The surface this binder covers is mostly helical, with loops alongside, and mixes aromatic and aliphatic side chains with polar and acidic ones. It belongs to a DivIVA domain-containing protein from Saccharothrix, of which the sequence shown may be a single domain. The binder is a 63-residue miniprotein with two helices.

Target sequence: MSFTSHAGKVRDPTLPHAHRVSALKSCVQLYHPLGFQETLEFLRTTAGRFERDENALLAALEVLEQSRAAWQAAVAEYAERRRAEKRAGSRVPREPNPYRPTRWYG

Starting binder: SPAKIIIIILAKATINQLRKALKRNAGNKKKKKEIRKLATRILPKLTKAIRKIERKEREEKQQ

In silico complex, binder last:
């Protein structure tokens, strides 16, 4: 299930609040720029107690979405630069995704 | 470096979100303290990641 599908559940007022909170945690499983627990704590601190408060829940999702949008834009720019450089015959080293822990620093 | 650009963009977005949270809670000393404590824990990790990438880039250029 995709991030946007889970985000739709977070926004669905027909679902029990606990199910909407679980959907937010599923969004964090798919995008956790600080790691899973630290990202959740960041959301609790900046947006509020989303486990109990609907406004805090929606605000937490917006915080997470803004971060994800910035990340996606940066990744897309890199991918486009790589394609343009390949068309011109240049070689550009592939770099790891900085949001994912690498098992090896070379 | 693309990895450096990605981390810087995320660091800037994170700092902006912390700044907005402090502004929203300007009248709440307890919440401001919580936000500052979070910032103290998080921002050095982002700075360390950026410096590590910069160090690798310098080493690669000098080889």

All structures and binding changes here are computed predictions, not experimental observations. Each mutant carries substitutions in the binder and is compared with the reference, the best design so far, which at first is the starting binder.

Q: What is your best estimate of whether P2Q strengthens, weakens or preserves binding to the target?

A: It weakens binding, by this estimate. Binder P2, at the start of helix 1, rests against target Y78. With glutamine there, the model cannot place the binder reliably, so there are no new contacts to read. Proline's compact ring may suit an aromatic neighbor better than a flexible polar chain does.

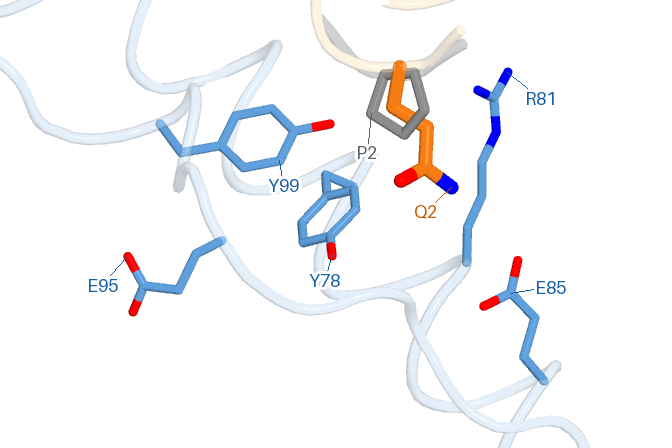
P2Q near target Y78 and Y99, with the old side chain in gray, the new one in orange and target residues in blue. These views use one predicted model apiece and draw its polar contacts as dashes; only those that persist from model to model count as bonds in the text.

Q: Does the pair Q17N and K52R help or hurt?

A: It is predicted to hurt. Binder Q17, in helix 1, lies against target F42 and hydrogen-bonds to the backbone of target V63, while binder K52, in helix 2, has no consistent partner. The mutant's placement is uncertain, and this comparison alone cannot tell us which substitution is responsible.

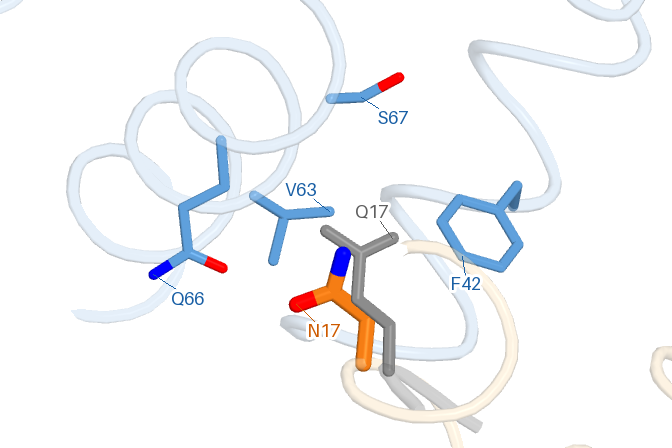
Q17N with target F42, V63, Q66 and S67.

Q: Could you tell me whether K52R alone improves the binder's affinity?

A: No, predicted affinity is about steady. Arginine keeps the positive charge and only brushes target W104, where lysine made no lasting contact. The position seems peripheral, and the reference is unchanged.

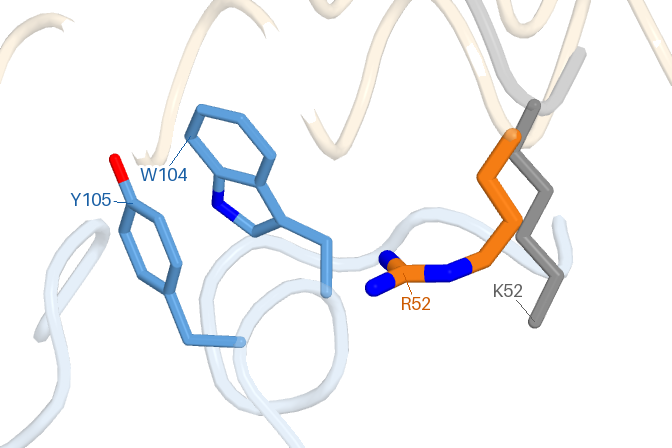
K52R with target W104 and Y105.

Q: Would you expect Q17N alone to strengthen, weaken or preserve binding?

A: The estimate is that it weakens binding, and the binder again has no dependable placement. This substitution is therefore enough to account for the earlier pair's decline. Asparagine has the same amide as glutamine on a chain one carbon shorter, probably too short to lie along target F42 and still reach the backbone of target V63.

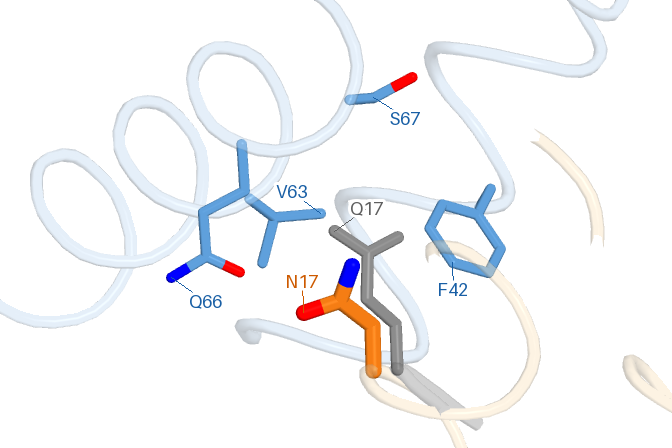
Q17N on its own, beside target F42, V63, Q66 and S67.

Q: Do R41L and L46Q together help or hurt?

A: They hurt, in the prediction. In helix 2, binder R41 forms a salt bridge with target E38, and binder L46 grazes target L34. Leucine cannot make that bridge, and glutamine puts a polar group beside a hydrophobic residue. Either could matter, but the mutant's position is too uncertain to show how.

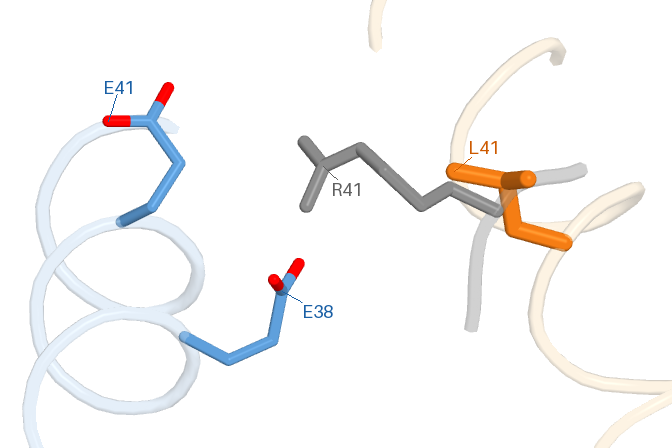
R41L by target E38 and E41, with the mutant laid onto the earlier design's pose.

Q: Does combining I7L with A21Y improve affinity?

A: No, predicted affinity drops. Both sit in helix 1, where binder I7 has no regular contact and binder A21 nestles against target T46. The model finds no trustworthy arrangement for the mutant. Tyrosine may be too bulky for the space alanine occupies, though I7L could also contribute.

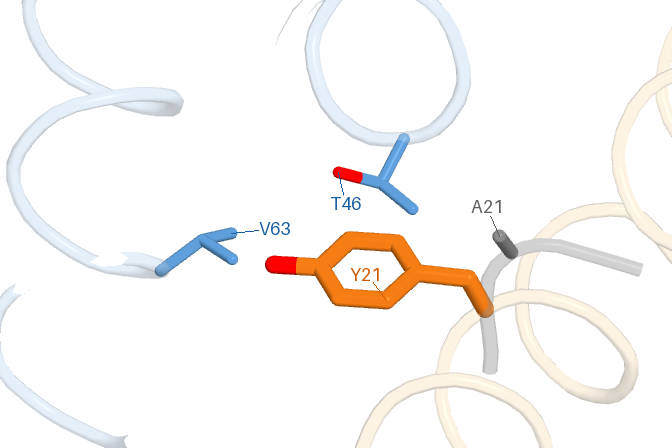
A21Y with target T46 and V63.

Q: By your estimate, do A13V and T14I strengthen, weaken or preserve binding?

A: They strengthen it greatly, by this estimate. In the middle of helix 1, binder A13 had no stable contact, whereas valine reaches target S67. Binder T14 touched target F42, and isoleucine keeps that contact while adding target L34. Binder R41 also settles against target E38. The added nonpolar bulk probably fills gaps at the interface, although the credit belongs to the pair. This mutant becomes the reference.

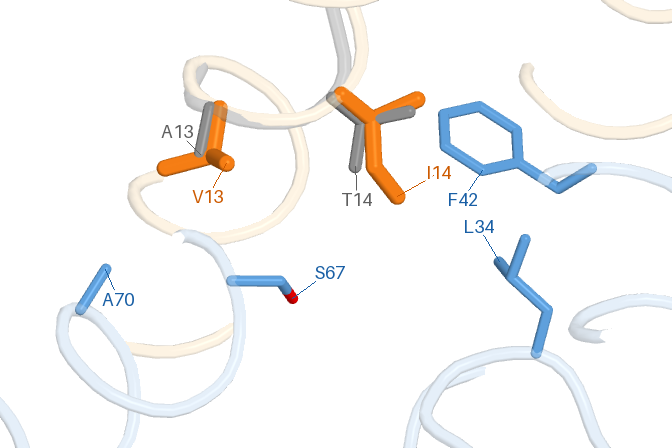
T14I and A13V with target L34, F42, S67 and A70.

Q: Does making K20R and L38Y help or hurt?

A: It hurts badly, according to the model. Binder position 20 only skims target Q66 with either side chain. In helix 2, binder L38 lay against target F42 and T45. Tyrosine keeps both, touches target E41 and hydrogen-bonds to target E38. However, binder I42 loses target L34 and F42, and binder R41 no longer nestles against target E38. The large ring may prop its neighbors away from the surface, though it is not tested without K20R.

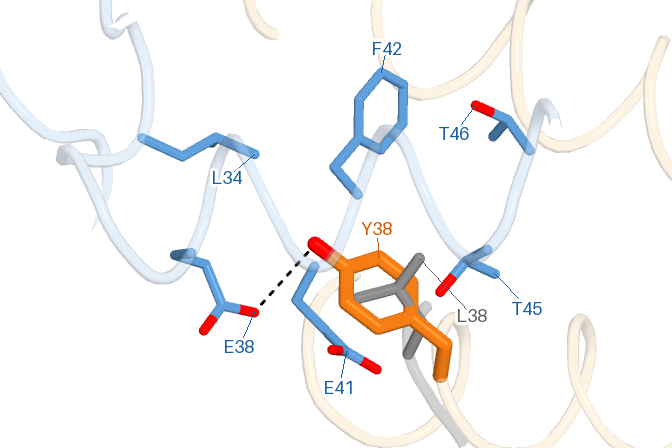
L38Y among target L34, E38, E41, F42, T45 and T46.

Q: I'd be obliged if you could tell me whether Q17W with K31P improves affinity.

A: No, the computed affinity drops sharply. In the reference, binder Q17 hydrogen-bonds to target Q66 and the V63 backbone, and binder K31, in helix 2, to the backbone of target T45. Tryptophan spreads over target P33, L34, F42, V63 and S67 without those bonds, while proline scarcely meets target T45. The binder also sits differently on the target. Broader hydrophobic contact apparently fails to replace the polar anchors, and proline may strain its helix as well.

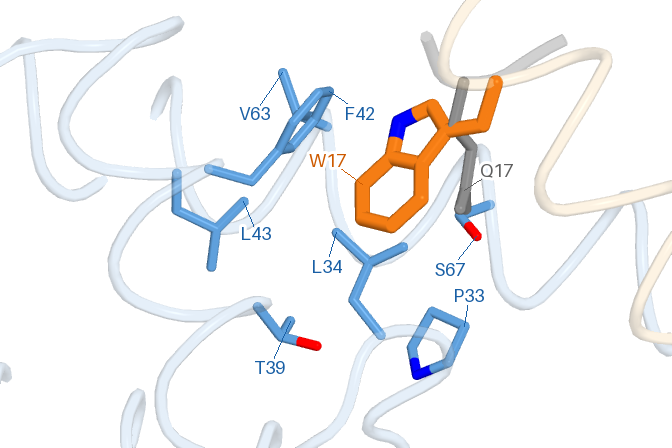
Q17W near target P33, L34, F42, V63 and S67, with the old binder laid onto the new pose.

Q: Would you estimate that L10V strengthens, weakens or preserves binding?

A: It strengthens binding, by this estimate. Binder L10, in helix 1, touched target P33 and W104. Valine gives up P33, keeps W104 and meets target W71 and Y105. Nearby, binder I6 gains target V75, and binder I7 both leans on target Y105 and makes a backbone hydrogen bond to it. A shorter side chain plausibly lets the helix settle closer among the aromatic rings. L10V joins the reference.

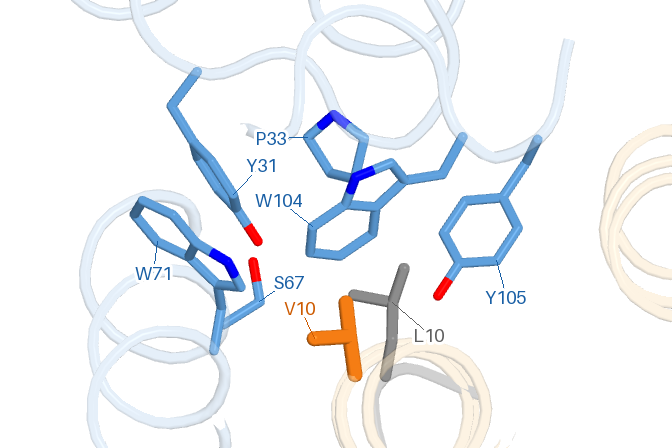
L10V among target Y31, P33, S67, W71, W104 and Y105.

Q: Does L46F help or hurt?

A: It is predicted to help. Binder L46, by now resting on target Y105, gives way to a phenylalanine that lies against target L34, and binder K45 gains a hydrogen bond to the L34 backbone. Binder I7 and V10 lose their contacts with target Y105. The trade suggests that a firm hold on the L34 loop is worth more than those contacts. L46F is carried forward.

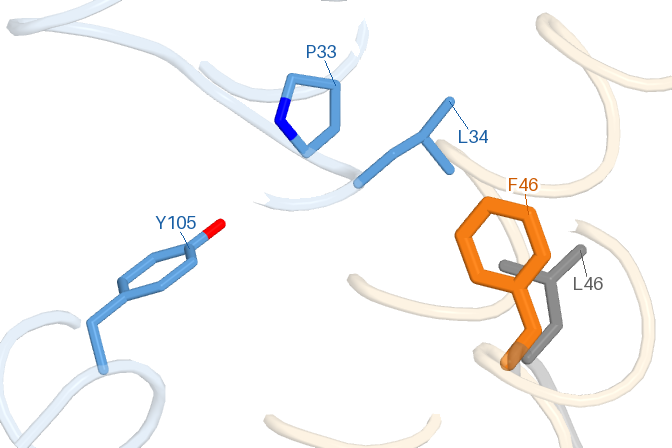
L46F with target P33, L34 and Y105.

Q: Can you say whether I14T with L18F improves affinity?

A: No, modelled affinity stays about level. Binder I14 covered target P33, L34 and F42, and threonine retains only F42. One turn along helix 1, binder L18 touched target F42, and phenylalanine adds target T46. Binder R41 switches its salt bridge from target E38 to target E41, which also gains contact with binder L38 and is no longer close to the like charge of binder E34. Gains and losses may cancel, and the reference stays.

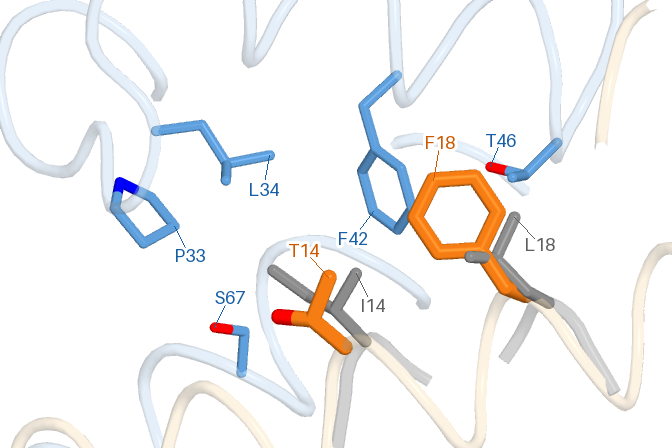
I14T and L18F with target P33, L34, F42, T46 and S67.

Q: What is your estimate for E34Q with L38N: is binding strengthened, weakened or preserved?

A: Weakened, by this estimate. Binder E34, in helix 2, lay on target T45 and near the negative charge of target E41. Glutamine removes that repulsion but makes only faint contact with either. At binder position 38, asparagine hydrogen-bonds to target E38 and keeps target T45, but loses target F42. Binder I35 gains target T45, while binder K45 loses its bond to the target L34 backbone. As with tyrosine, a new hydrogen bond from position 38 seems not to repay losses around it.

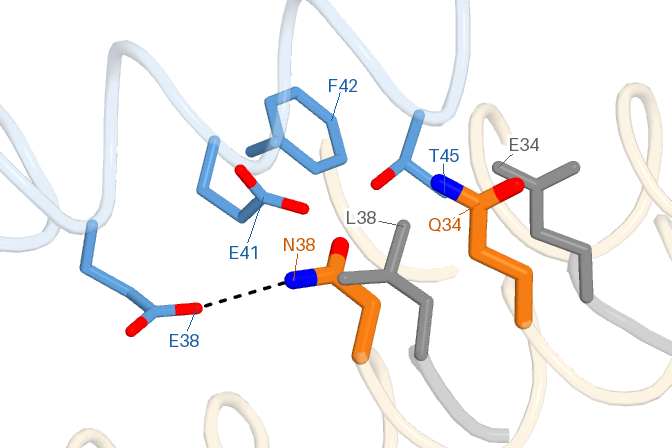
L38N and E34Q with target E38, E41, F42 and T45.

Q: Does K45G help or hurt?

A: It hurts, as modelled. Binder K45 lay along target E38 and hydrogen-bonded to the backbone of target L34. Glycine does neither and makes just a glancing contact with target Y105. Losing the lysine's reach probably explains the decline, and glycine's flexibility may also loosen helix 2.

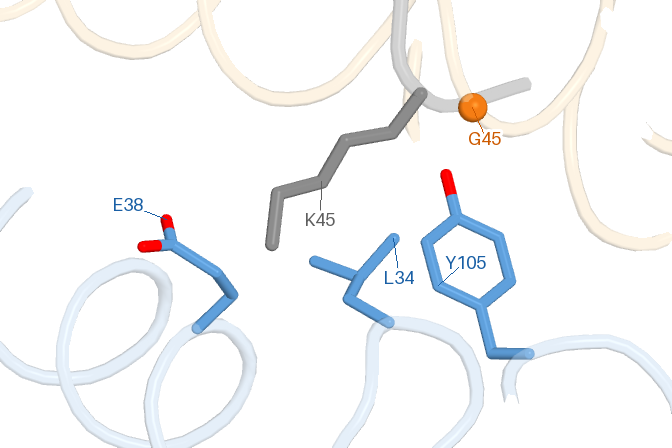
K45G with target L34, E38 and Y105.

Q: Would you tell me whether A21R improves affinity?

A: No, the expected affinity falls. Binder A21 now touches target T46 only lightly. Arginine presses against T46 and hydrogen-bonds to its backbone, but binder R24 loses its own bond there. The newcomer seems to displace an existing partner. Together with the A21Y mutant, this suggests that position 21 is best kept small.

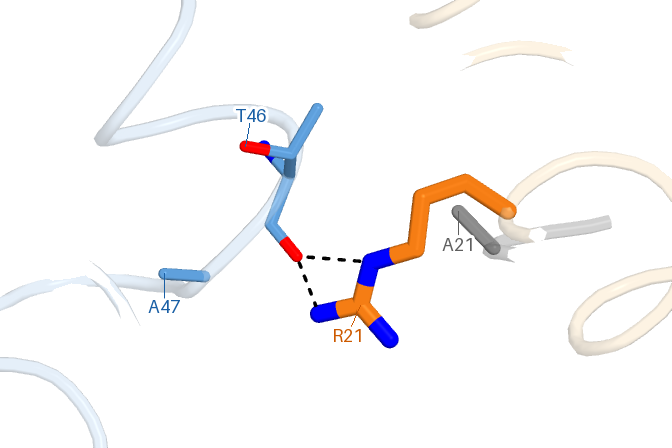
A21R with target T46 and A47.

Q: Do you estimate that P2V and I6G strengthen, weaken or preserve binding?

A: They weaken it, by this estimate. Binder P2 touched target Y78 and Y99, and valine keeps only Y78. Binder I6 covered target A74, V75 and Y78, whereas glycine merely grazes target W71. The start of helix 1 loses much of its nonpolar contact, a likely cause, though the two substitutions' shares are unknown.

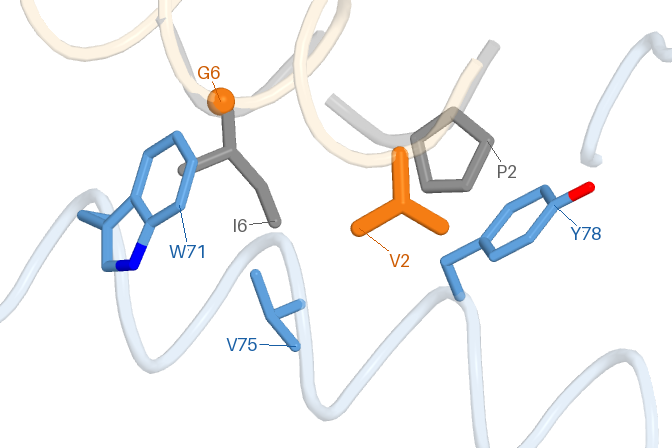
P2V and I6G near target W71, V75 and Y78, with the old binder laid onto the new pose.

Q: Do V10L and V13A help or hurt?

A: They are predicted to hurt a great deal. At binder position 10, leucine keeps valine's contact with target W71 and adds target W104. Binder V13 lay against target Q66 and S67, but alanine hardly reaches the surface, brushing target A70. Binder A3 gains target P96. Meanwhile, binder I6 loses target V75, binder I14 loses target P33, and binder Q17 touches target V63 without bonding to its backbone. Restoring these starting residues seems to unseat helix 1. Leucine was already the poorer choice at position 10, and the larger drop here hints that V13 matters too.

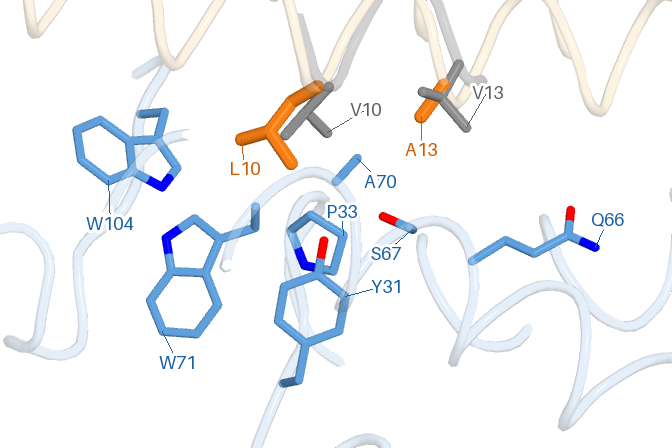
V10L and V13A among target Y31, P33, Q66, S67, A70, W71 and W104.

The best design overall carries L10V, A13V, T14I and L46F. It is predicted to bind far better than the starting binder, and its interface is modelled with confidence.

Final binder: SPAKIIIIIVAKVIINQLRKALKRNAGNKKKKKEIRKLATRILPKFTKAIRKIERKEREEKQQ

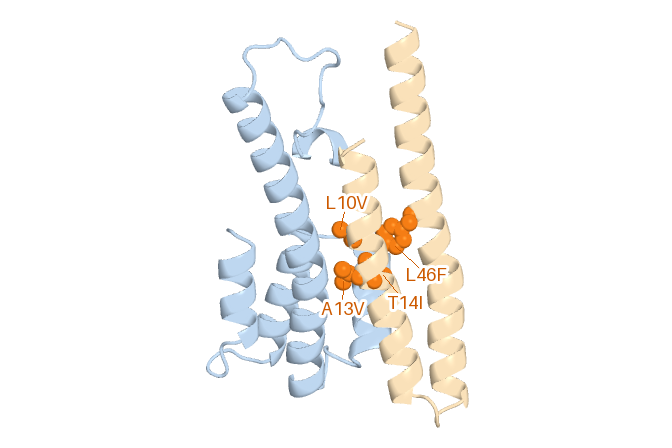
The whole final complex, with the target in pale blue, the binder in pale orange and the side chains that differ from the start as orange spheres.

Against this target, the predictions favor a closely fitted nonpolar stripe along helix 1. Binder P2 and I6 cover the area around target Y78, V10 meets target W71, and V13 lies on target Q66 and S67. Binder I14 spans target P33, L34 and F42, although threonine is tolerated there when paired with F18. Position 17 favors glutamine, long enough to bond to target Q66 and the V63 backbone.

On helix 2, the predictions favor hydrophobic L38 and I42 over target F42, and phenylalanine at position 46 against target L34. Long basic side chains surround this core: binder R41 pairs with target E38, while binder K45 and K31, along with R24 on helix 1, bond to the target's backbone. They disfavor glutamine at binder position 2, leucine at 10, asparagine at 17 and glycine at 45. Bulk at 21 also fares poorly, as do the mutants that replace L38 or strip the side chain from position 6. Above all, they discourage gaining a contact at the cost of those its neighbors already make.